Interviewer: The target is a nucleotidyltransferase domain-containing protein from Pseudomonadota.

Its sequence is: MTDSLTNPMMIDQILQAMPKVWAIYRFGSAGTPFERSDSDLDLAILTPRPANNLARWALAQDLARQLRRDVDLVDLQSASVVLRHQVFHQGQRIYCADRFAAEEFESRALSDYVRLNEARRGILQDIYAWGRIHAG

The starting nanobody, numbered sequentially along its chain, is: QWQLVESGGGLVQAGGSLRLSCTASGFTVSDANNGWYRQTAGNEREWVALIAMGGATLYADSVKGRFTISRDNAKNTVYLQMNSLKPEDTAVYYCTATISNDDGTSSRYWGQGTPVTVSS

Predicted structure:
């Protein structure tokens, strides 16, 4: 049905631009309450080192032209803790060249997210305590 | 300096088999993502198969189950084994290789093409 979105052709295009890829993920709009089925295509790549920004931008443009829809291509090595977690929580690994490296990165991203939430909880508790003292 | 040379194309009857070879010089095929494309008259090149540098293989739906991509590192050669050929597989087949540059960009190389004709 959606022949412009077949995973093998997309994966080939990514690998031709980014030969040293550990894993590729599809994530985003299909799984959120704010996005509809014909919106942007969200992809993420995991490489041993951060991807070249110009090469990543050029690839996203080429994919968008070919697929006739907006493409967002995330470099997981450069992504925030929150964005990494979103990719792994909402997404699907559609290509894997190095399962060990991918699973280690995924595990670290989850651990980092848990630590971020613990830190935020402490800050919120301090803000609420400060607010009660100064209210009024 | 980097070169890809295809061979093994020709005329074959429907249901037959061919093995295409693509020999690289100037780089090692195991350090590249290698692939095959094909082109029919009046159309754009169509992706056929990929073998990634880690060994994973991917195929276009139209050839999955009939074609097998493989690599012989000792001969620095990539193969496309094509079985159960159909007239619609008639095309010029091009091998390609993509390598990483030191700056994180890539370089892509193409062979000259080898024609395959599948008669009914």
């Amino acid at each position: 049905m959606t022949d412009s979105l077949t995973n093998p052709m997309m994966i080939d295009q990514i690998l031709q631009a980014m030969p040293k890829v550990w894993a590729i993920y599809r994530f985003g709009s299909a799984g959120t309450p704010f996005e509809r089925s014909d919106s942007d295509l969200d992809l993420a790549i995991l490489t041993p080192r951060p991807a070249n920004n110009l090469a990543r931008w050029a690839l996203a443009q080429d994919l968008a032209r070919q697929l006739r829809r907006d493409v967002d291509l995330v470099d997981l090595q450069s992504a925030s803790v929150v964005l990494r977690h979103q990719v792994f929580h909402q997404g699907q690994r559609i290509y894997c060249a190095d399962r060990f490296a991918a699973e280690e990165f995924e595990s670290r991203a989850l651990s980092d997210y848990v630590r971020l939430n613990e830190a935020r909880r402490g800050i919120l508790q301090d803000i609420y305590a400060w607010g009660r003292i100064h209210a009024g | 300096q980097w070169q890809l040379v295809e061979s093994g194309g020709g005329l074959v009857q429907a249901g037959g088999s061919l093995r295409l070879s693509c020999t690289a010089s100037g780089f090692t095929v195991s350090d590249a993502n290698n692939g095959w494309y094909r082109q029919t008259a009046g159309n754009e090149r169509e992706w056929v198969a990929l073998i990634a540098m880690g060994g994973a293989t991917l195929y276009a739906d139209s050839v999955k189950g009939r074609f097998t991509i493989s690599r012989d590192n000792a001969k620095n050669t990539v193969y496309l084994q094509m079985n159960s050929l159909k007239p619609e597989d008639t095309a010029v087949y091009y091998c390609t290789a993509t390598i990483s540059n030191d700056d994180g960009t890539s370089s892509r190389y193409w062979g000259q093409g080898t024609p395959v004709t599948v008669s009914s």

Designer: All structures and binding effects here are computed predictions, not experimental measurements.

Interviewer: The first trial pairs N33S in the nanobody's CDR1 with S100T in CDR3. How does it fare?

Designer: Predicted binding is weaker. In the starting binder, Asn33 hydrogen-bonds to the backbone of target Leu15 and Pro19, while Ser100 rests against target Pro19 and Lys20. The variant has no reliable pose. A shorter serine may fail to reach that backbone, though either mutation could be responsible. The start remains the parent sequence, on which the next trial builds.

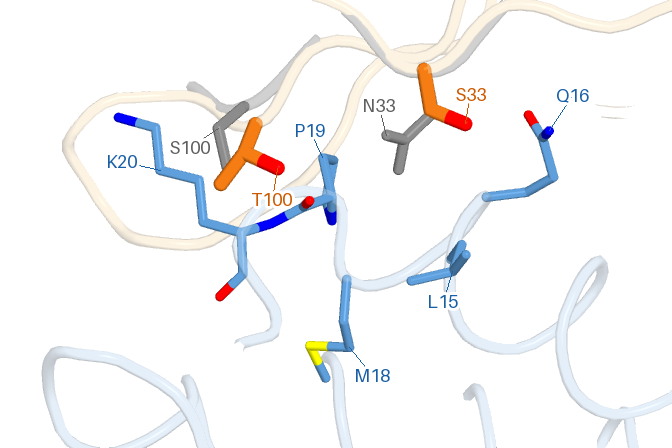
N33S and S100T are overlaid on the parent pose, with old side chains gray, new ones orange, and target residues, including Leu15, Pro19 and Lys20, blue. Only one of the repeated predictions is pictured each time, with dashes for its possible hydrogen bonds; the text counts only contacts that most of the models share.

Interviewer: What about T105H with R108Q, both in CDR3?

Designer: That pair is expected to hurt. The binder's Thr105 only grazes target Asn52, but Arg108 both lies against target Gln16 and hydrogen-bonds to it. Glutamine is shorter and uncharged, so it may not reproduce that contact. This is an inference, since the variant's placement is uncertain.

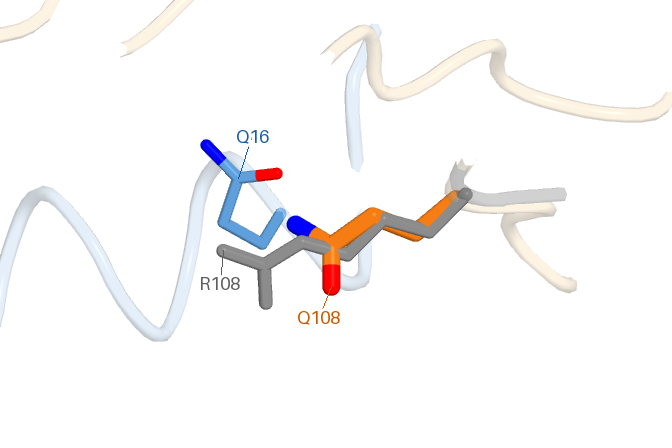
R108Q is superimposed on the parent pose beside target Gln16.

Interviewer: And S100R with D103E?

Designer: The variant ranks lower. Binder Asp103 hardly meets target Asn52, and glutamate keeps its charge. I suspect Arg100 more, because it puts a long, positive side chain where serine sits against target Pro19 and Lys20, but there is no dependable pose to confirm that.

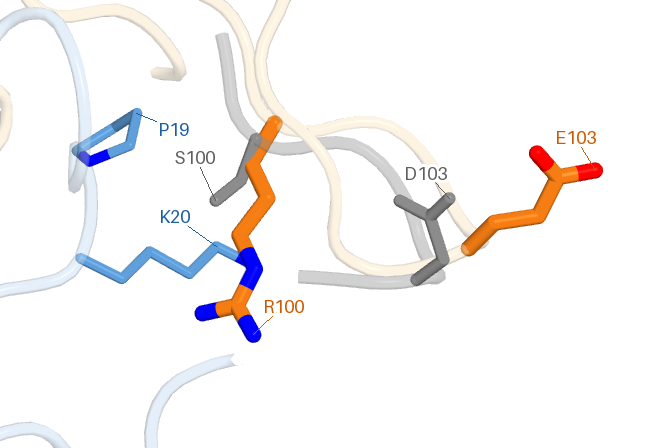
S100R and D103E are placed on the parent pose with target Pro19 and Lys20.

Interviewer: What does S100A do on its own?

Designer: It is predicted to strengthen binding. The binder's Ala100 touches target Pro19 and Lys20 just as serine does. With only a hydroxyl removed, the likely explanation is that a small nonpolar group better suits the proline ring and the hydrocarbon part of lysine. S100A joins the parent sequence.

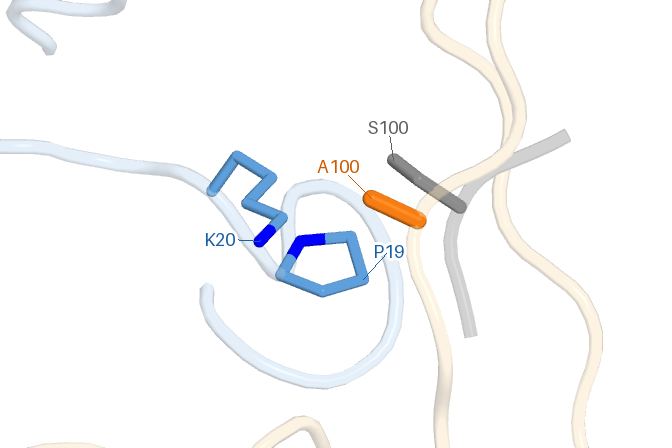
S100A is shown with target Pro19 and Lys20.

Interviewer: How does L50K in CDR2 compare?

Designer: Predicted binding is much weaker. Binder Leu50 lightly touches target Asp12 and Leu15. Lysine might look like a partner for that aspartate, yet the variant cannot be placed with confidence. Perhaps the charge would be partly buried without the geometry for a salt bridge. Leucine stays.

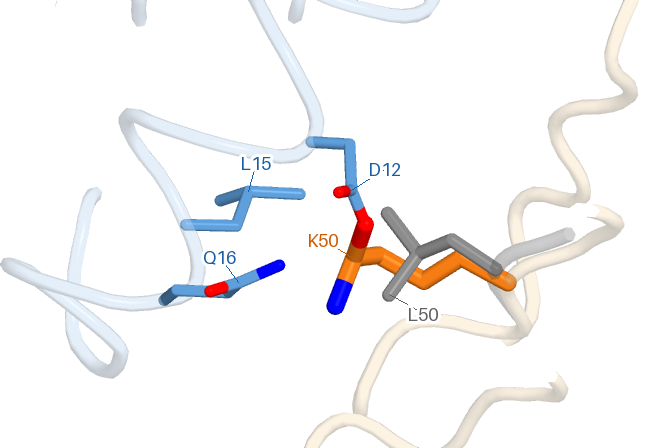
L50K appears with target Asp12, Leu15 and Gln16.

Interviewer: Back in CDR3, what happens with D103P and G104R?

Designer: They are expected to reduce affinity sharply. Binder Asp103 and Gly104 both skim target Asn52, and the glycine also brushes Ala17 and Ala55. Such faint contacts don't explain the loss, and the new ones are uncertain. Adding proline while removing glycine may restrict the shapes the loop can adopt.

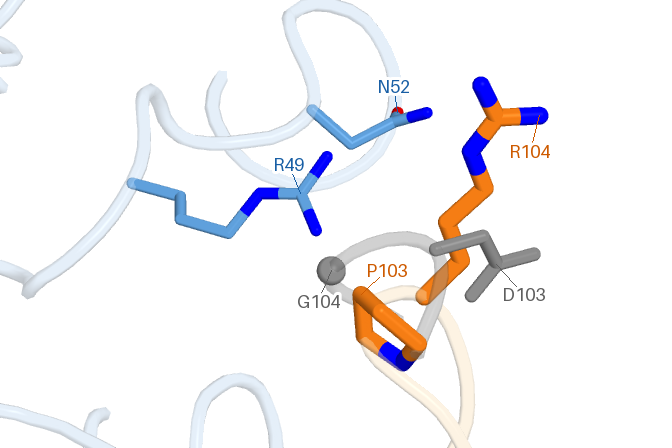
D103P and G104R are drawn with target Arg49 and Asn52.

Interviewer: Take T57R in CDR2 together with S106G in CDR3.

Designer: This variant ranks far higher and becomes the parent sequence. Binder Ser106 hydrogen-bonds to the backbone of target Gln16 and leans on Ala17 and Pro19. Gly106 instead forms a backbone-to-backbone hydrogen bond with target Ala17, and the neighboring binder Thr105 now settles against target Asn52. Having no side chain may let the two backbones meet more closely. Position 57 makes no consistent target contact as either residue, so glycine is the likelier contributor, although the trial does not separate them.

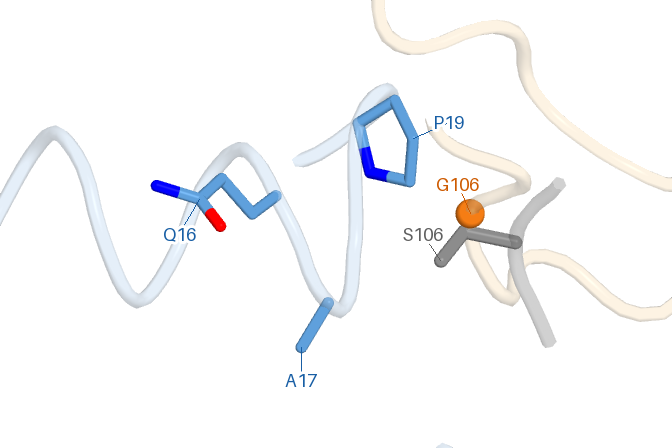
S106G is seen beside target Gln16, Ala17 and Pro19.

Interviewer: What comes of two aromatic mutations in CDR3, T98Y and A100F?

Designer: They are predicted to weaken binding greatly. The binder's Thr98 fits against target Gln16 and Pro19, and Ala100 against Pro19 and Lys20. No convincing pose emerges with the rings. There may be too little room around that proline for one or both.

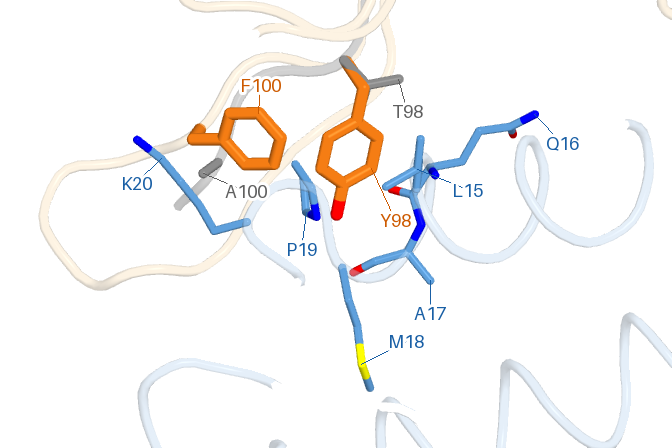
T98Y and A100F are overlaid on the parent pose along target Leu15 through Lys20.

Interviewer: And the single CDR3 mutation S107T?

Designer: Predicted binding is essentially unchanged. Neither serine nor threonine keeps a contact with the target here, so the extra methyl group apparently has little to act on. The parent sequence retains Ser107.

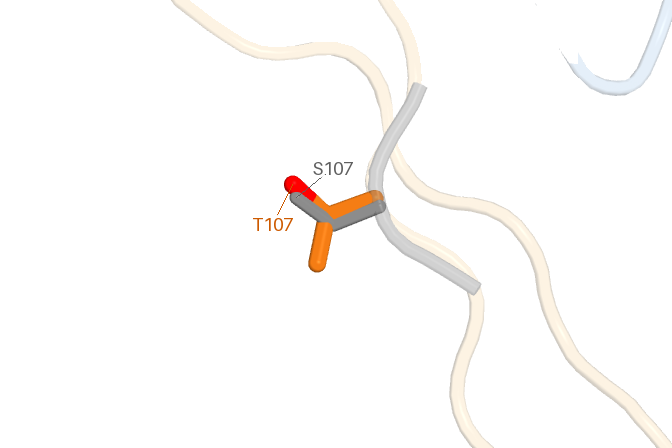
S107T is shown with no target residue near enough to draw.

Interviewer: How about N33H in CDR1 with L58F in CDR2?

Designer: Together they are expected to enhance affinity, and both are carried forward. Binder His33 keeps asparagine's hydrogen bond to the target Pro19 backbone and gives up the one to Leu15, but now packs against both residues. Phe58 keeps leucine's contacts with target Pro8 and Ile11 and also reaches target Tyr95. Elsewhere, binder Met53 eases off target Pro19, and binder Thr105 off target Asn52. Both rings plausibly cover more nonpolar surface, and neither can take the credit alone.

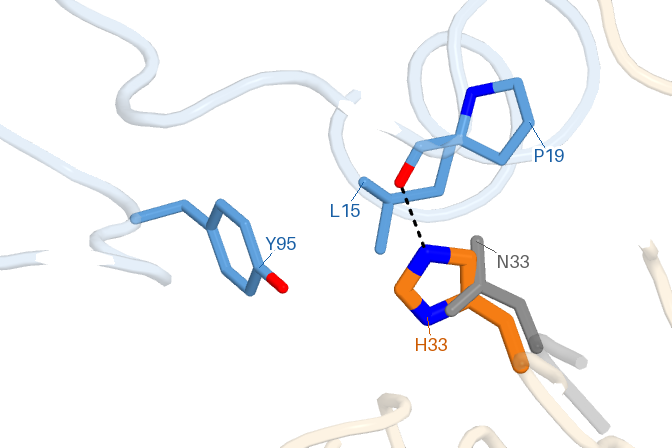
N33H is pictured with target Leu15, Pro19 and Tyr95.

Interviewer: What do G104I and T105N do in CDR3?

Designer: The variant ranks about the same. Binder Gly104 only brushes target Ala17, Met18 and Pro19, whereas Ile104 lies against target Thr47 and Arg49, and binder Asp103 gains a salt bridge to that arginine. Position 105 stays marginal, near target Ala17 and Pro19. The added contacts bring no clear predicted benefit, and neither mutation is kept.

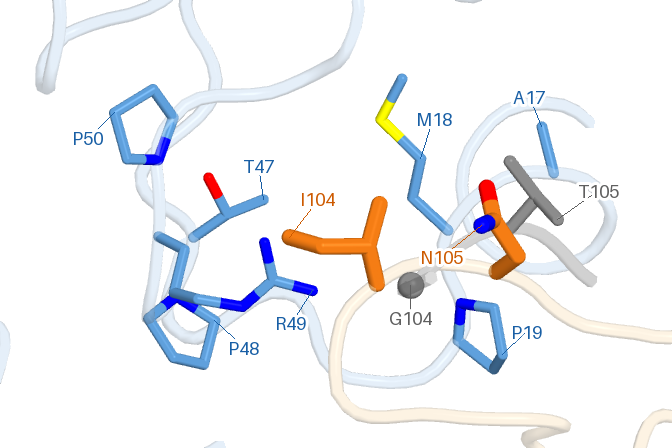
G104I and T105N appear with target residues including Ala17, Pro19, Thr47 and Arg49.

Interviewer: Next is H33Y in CDR1 with D102M in CDR3.

Designer: That combination is expected to hurt badly. Binder Asp102 has only a glancing contact with target Arg49, while His33 supplies packing on target Leu15 and Pro19 and a hydrogen bond to the proline's backbone. Tyrosine is larger and carries its donor farther out, so it may not do both jobs. Without a trustworthy pose, that remains a guess.

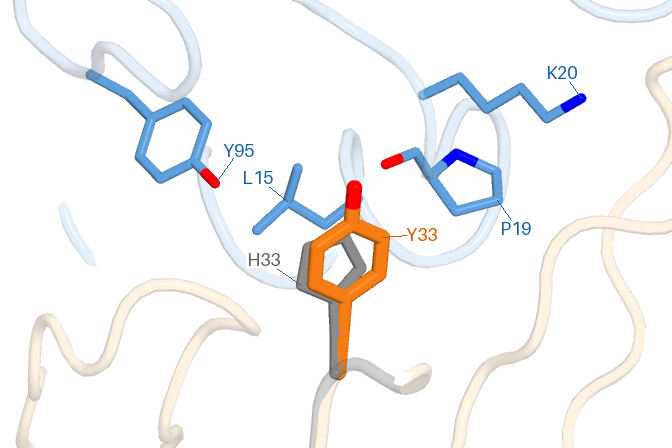
H33Y is set onto the parent pose among target Leu15, Pro19, Lys20 and Tyr95.

Interviewer: Where does the CDR3 pair T98E and G106Y land?

Designer: It ranks far lower, with no well-defined binding arrangement. Glutamate would bring a charge to where binder Thr98 meets target Gln16 and Pro19. Tyrosine would add a large ring where binder Gly106 bonds to the target Ala17 backbone. Either could plausibly disrupt the fit.

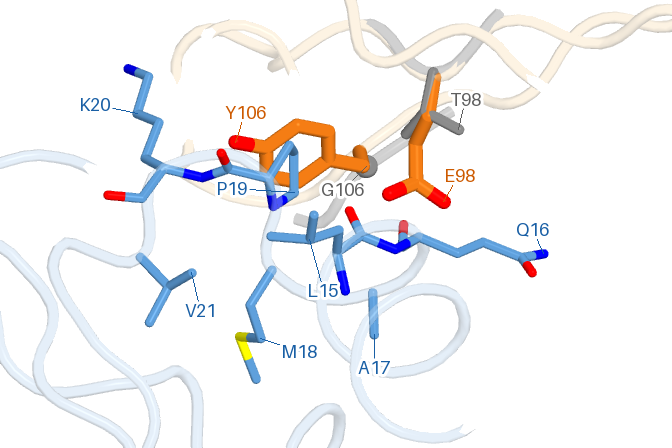
T98E and G106Y are superimposed on the parent pose along target Leu15 through Val21.

Interviewer: What about H33I with G106S, which returns serine to that position?

Designer: Binding is predicted to be much weaker, and the new contacts cannot be assigned. Isoleucine's side chain cannot replace the hydrogen bond from binder His33 to the target Pro19 backbone. Serine may also disturb the binder's backbone contact with target Ala17. Their separate shares are unknown.

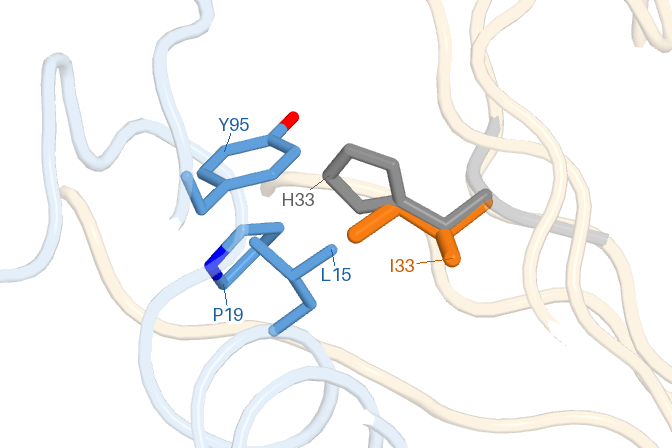
H33I is overlaid on the parent pose with target Leu15, Pro19 and Tyr95.

Interviewer: And D103Y with G106L?

Designer: These are expected to reduce affinity substantially. Binder Asp103 has no persistent target contact in the parent sequence, which points suspicion toward position 106. Leucine may crowd the place where glycine bonds to target Ala17, though the pose is unresolved and Tyr103 could affect the loop too.

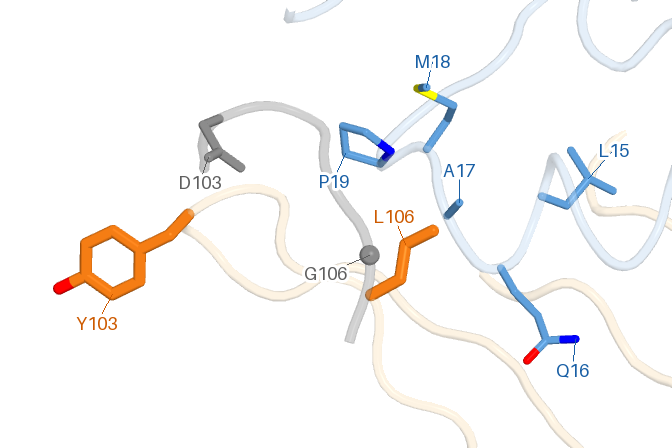
D103Y and G106L are drawn with target Leu15 through Pro19.

Interviewer: What is the effect of M53H in CDR2?

Designer: It is expected neither to help nor to hurt. Binder Met53 just grazes target Pro19, and histidine makes no lasting contact, so little seems to be at stake. Methionine remains in the parent sequence.

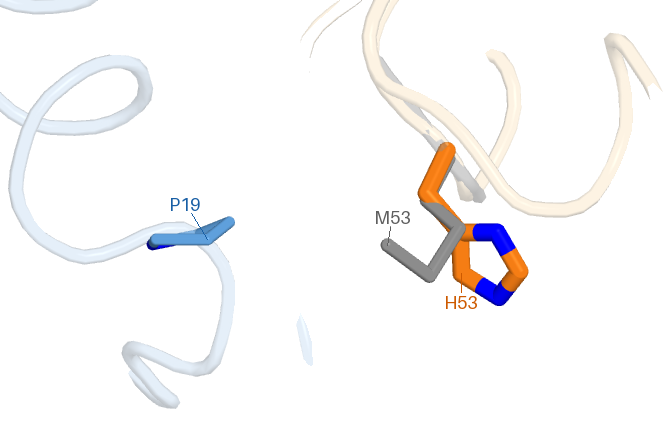
M53H is shown with target Pro19.

Interviewer: How does T98S with G106S fare?

Designer: The pair is predicted to weaken binding. Binder Thr98 contacts target Gln16 and Pro19; Ser98 loses the proline contact but stays against Gln16, hydrogen-bonding to its side chain and backbone. Ser106 bonds to the target Gln16 backbone and rests on Ala17 and Pro19, replacing glycine's backbone bond to Ala17. Binder Trp47 gains a hydrogen bond to target Asp12, while binder Arg108 loses its salt bridge there. The new hydrogen bonds apparently do not repay what is lost, and neither mutation is kept.

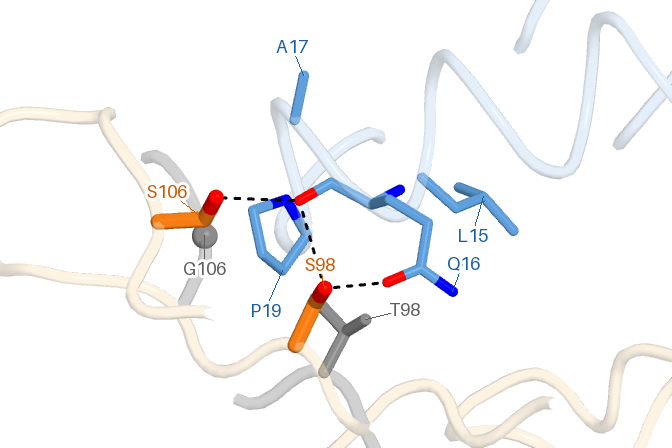
T98S and G106S appear with target Leu15, Gln16, Ala17 and Pro19.

Interviewer: Which design comes out best overall?

Designer: The one carrying N33H, T57R, L58F, S100A and S106G. It ranks far higher than the start, and its interface is predicted with confidence.

Its sequence is: QWQLVESGGGLVQAGGSLRLSCTASGFTVSDAHNGWYRQTAGNEREWVALIAMGGARFYADSVKGRFTISRDNAKNTVYLQMNSLKPEDTAVYYCTATIANDDGTGSRYWGQGTPVTVSS

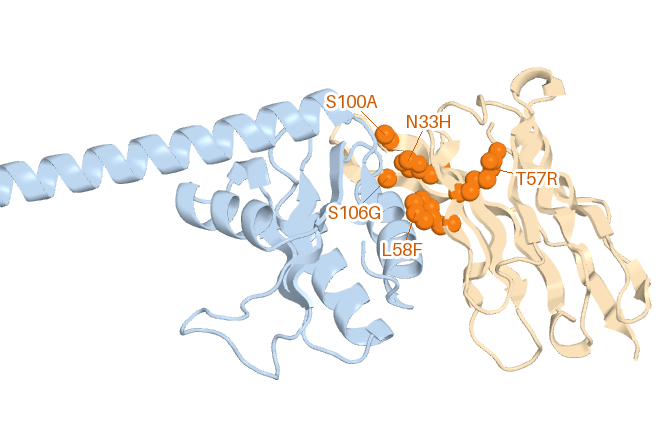
The whole complex shows the target in pale blue and the binder in pale orange, with side chains that differ from the start as orange spheres.

Interviewer: So what does this target want from a binder?

Designer: The predictions favor a close fit around target Leu15 through Lys20, where a helix runs into a loop. The CDR3 residues facing it are small: Thr98 against target Gln16 and Pro19, nonpolar Ala100 against Pro19 and Lys20, and Gly106 bonding backbone to backbone with Ala17. At binder position 33, the favored design has histidine, which combines packing with a hydrogen bond to the target backbone. Of the retained mutations, only S100A is assessed alone.

Along the helix, the modelled interface relies on larger side chains. Binder Trp47 covers target Pro8, Met9 and Asp12, while binder Phe58 spans target Pro8, Ile11 and Tyr95, which binder Ala52 also touches. Binder Tyr37 hydrogen-bonds to target Asp12 and Gln13, and binder Arg108 links a salt bridge to Asp12 with a hydrogen bond to Gln16. Even beside that aspartate, binder position 50 strongly favors leucine over lysine.

The predictions argue against bulky or charged residues at binder positions 98 and 100, any of the side chains tried at 106, serine, tyrosine or isoleucine at 33, and glutamine at 108, though this evidence comes from paired mutations. They also disfavor Pro103 combined with Arg104. The mutations at peripheral binder positions 53 and 107 change little, and extra contacts alone do not ensure stronger predicted binding.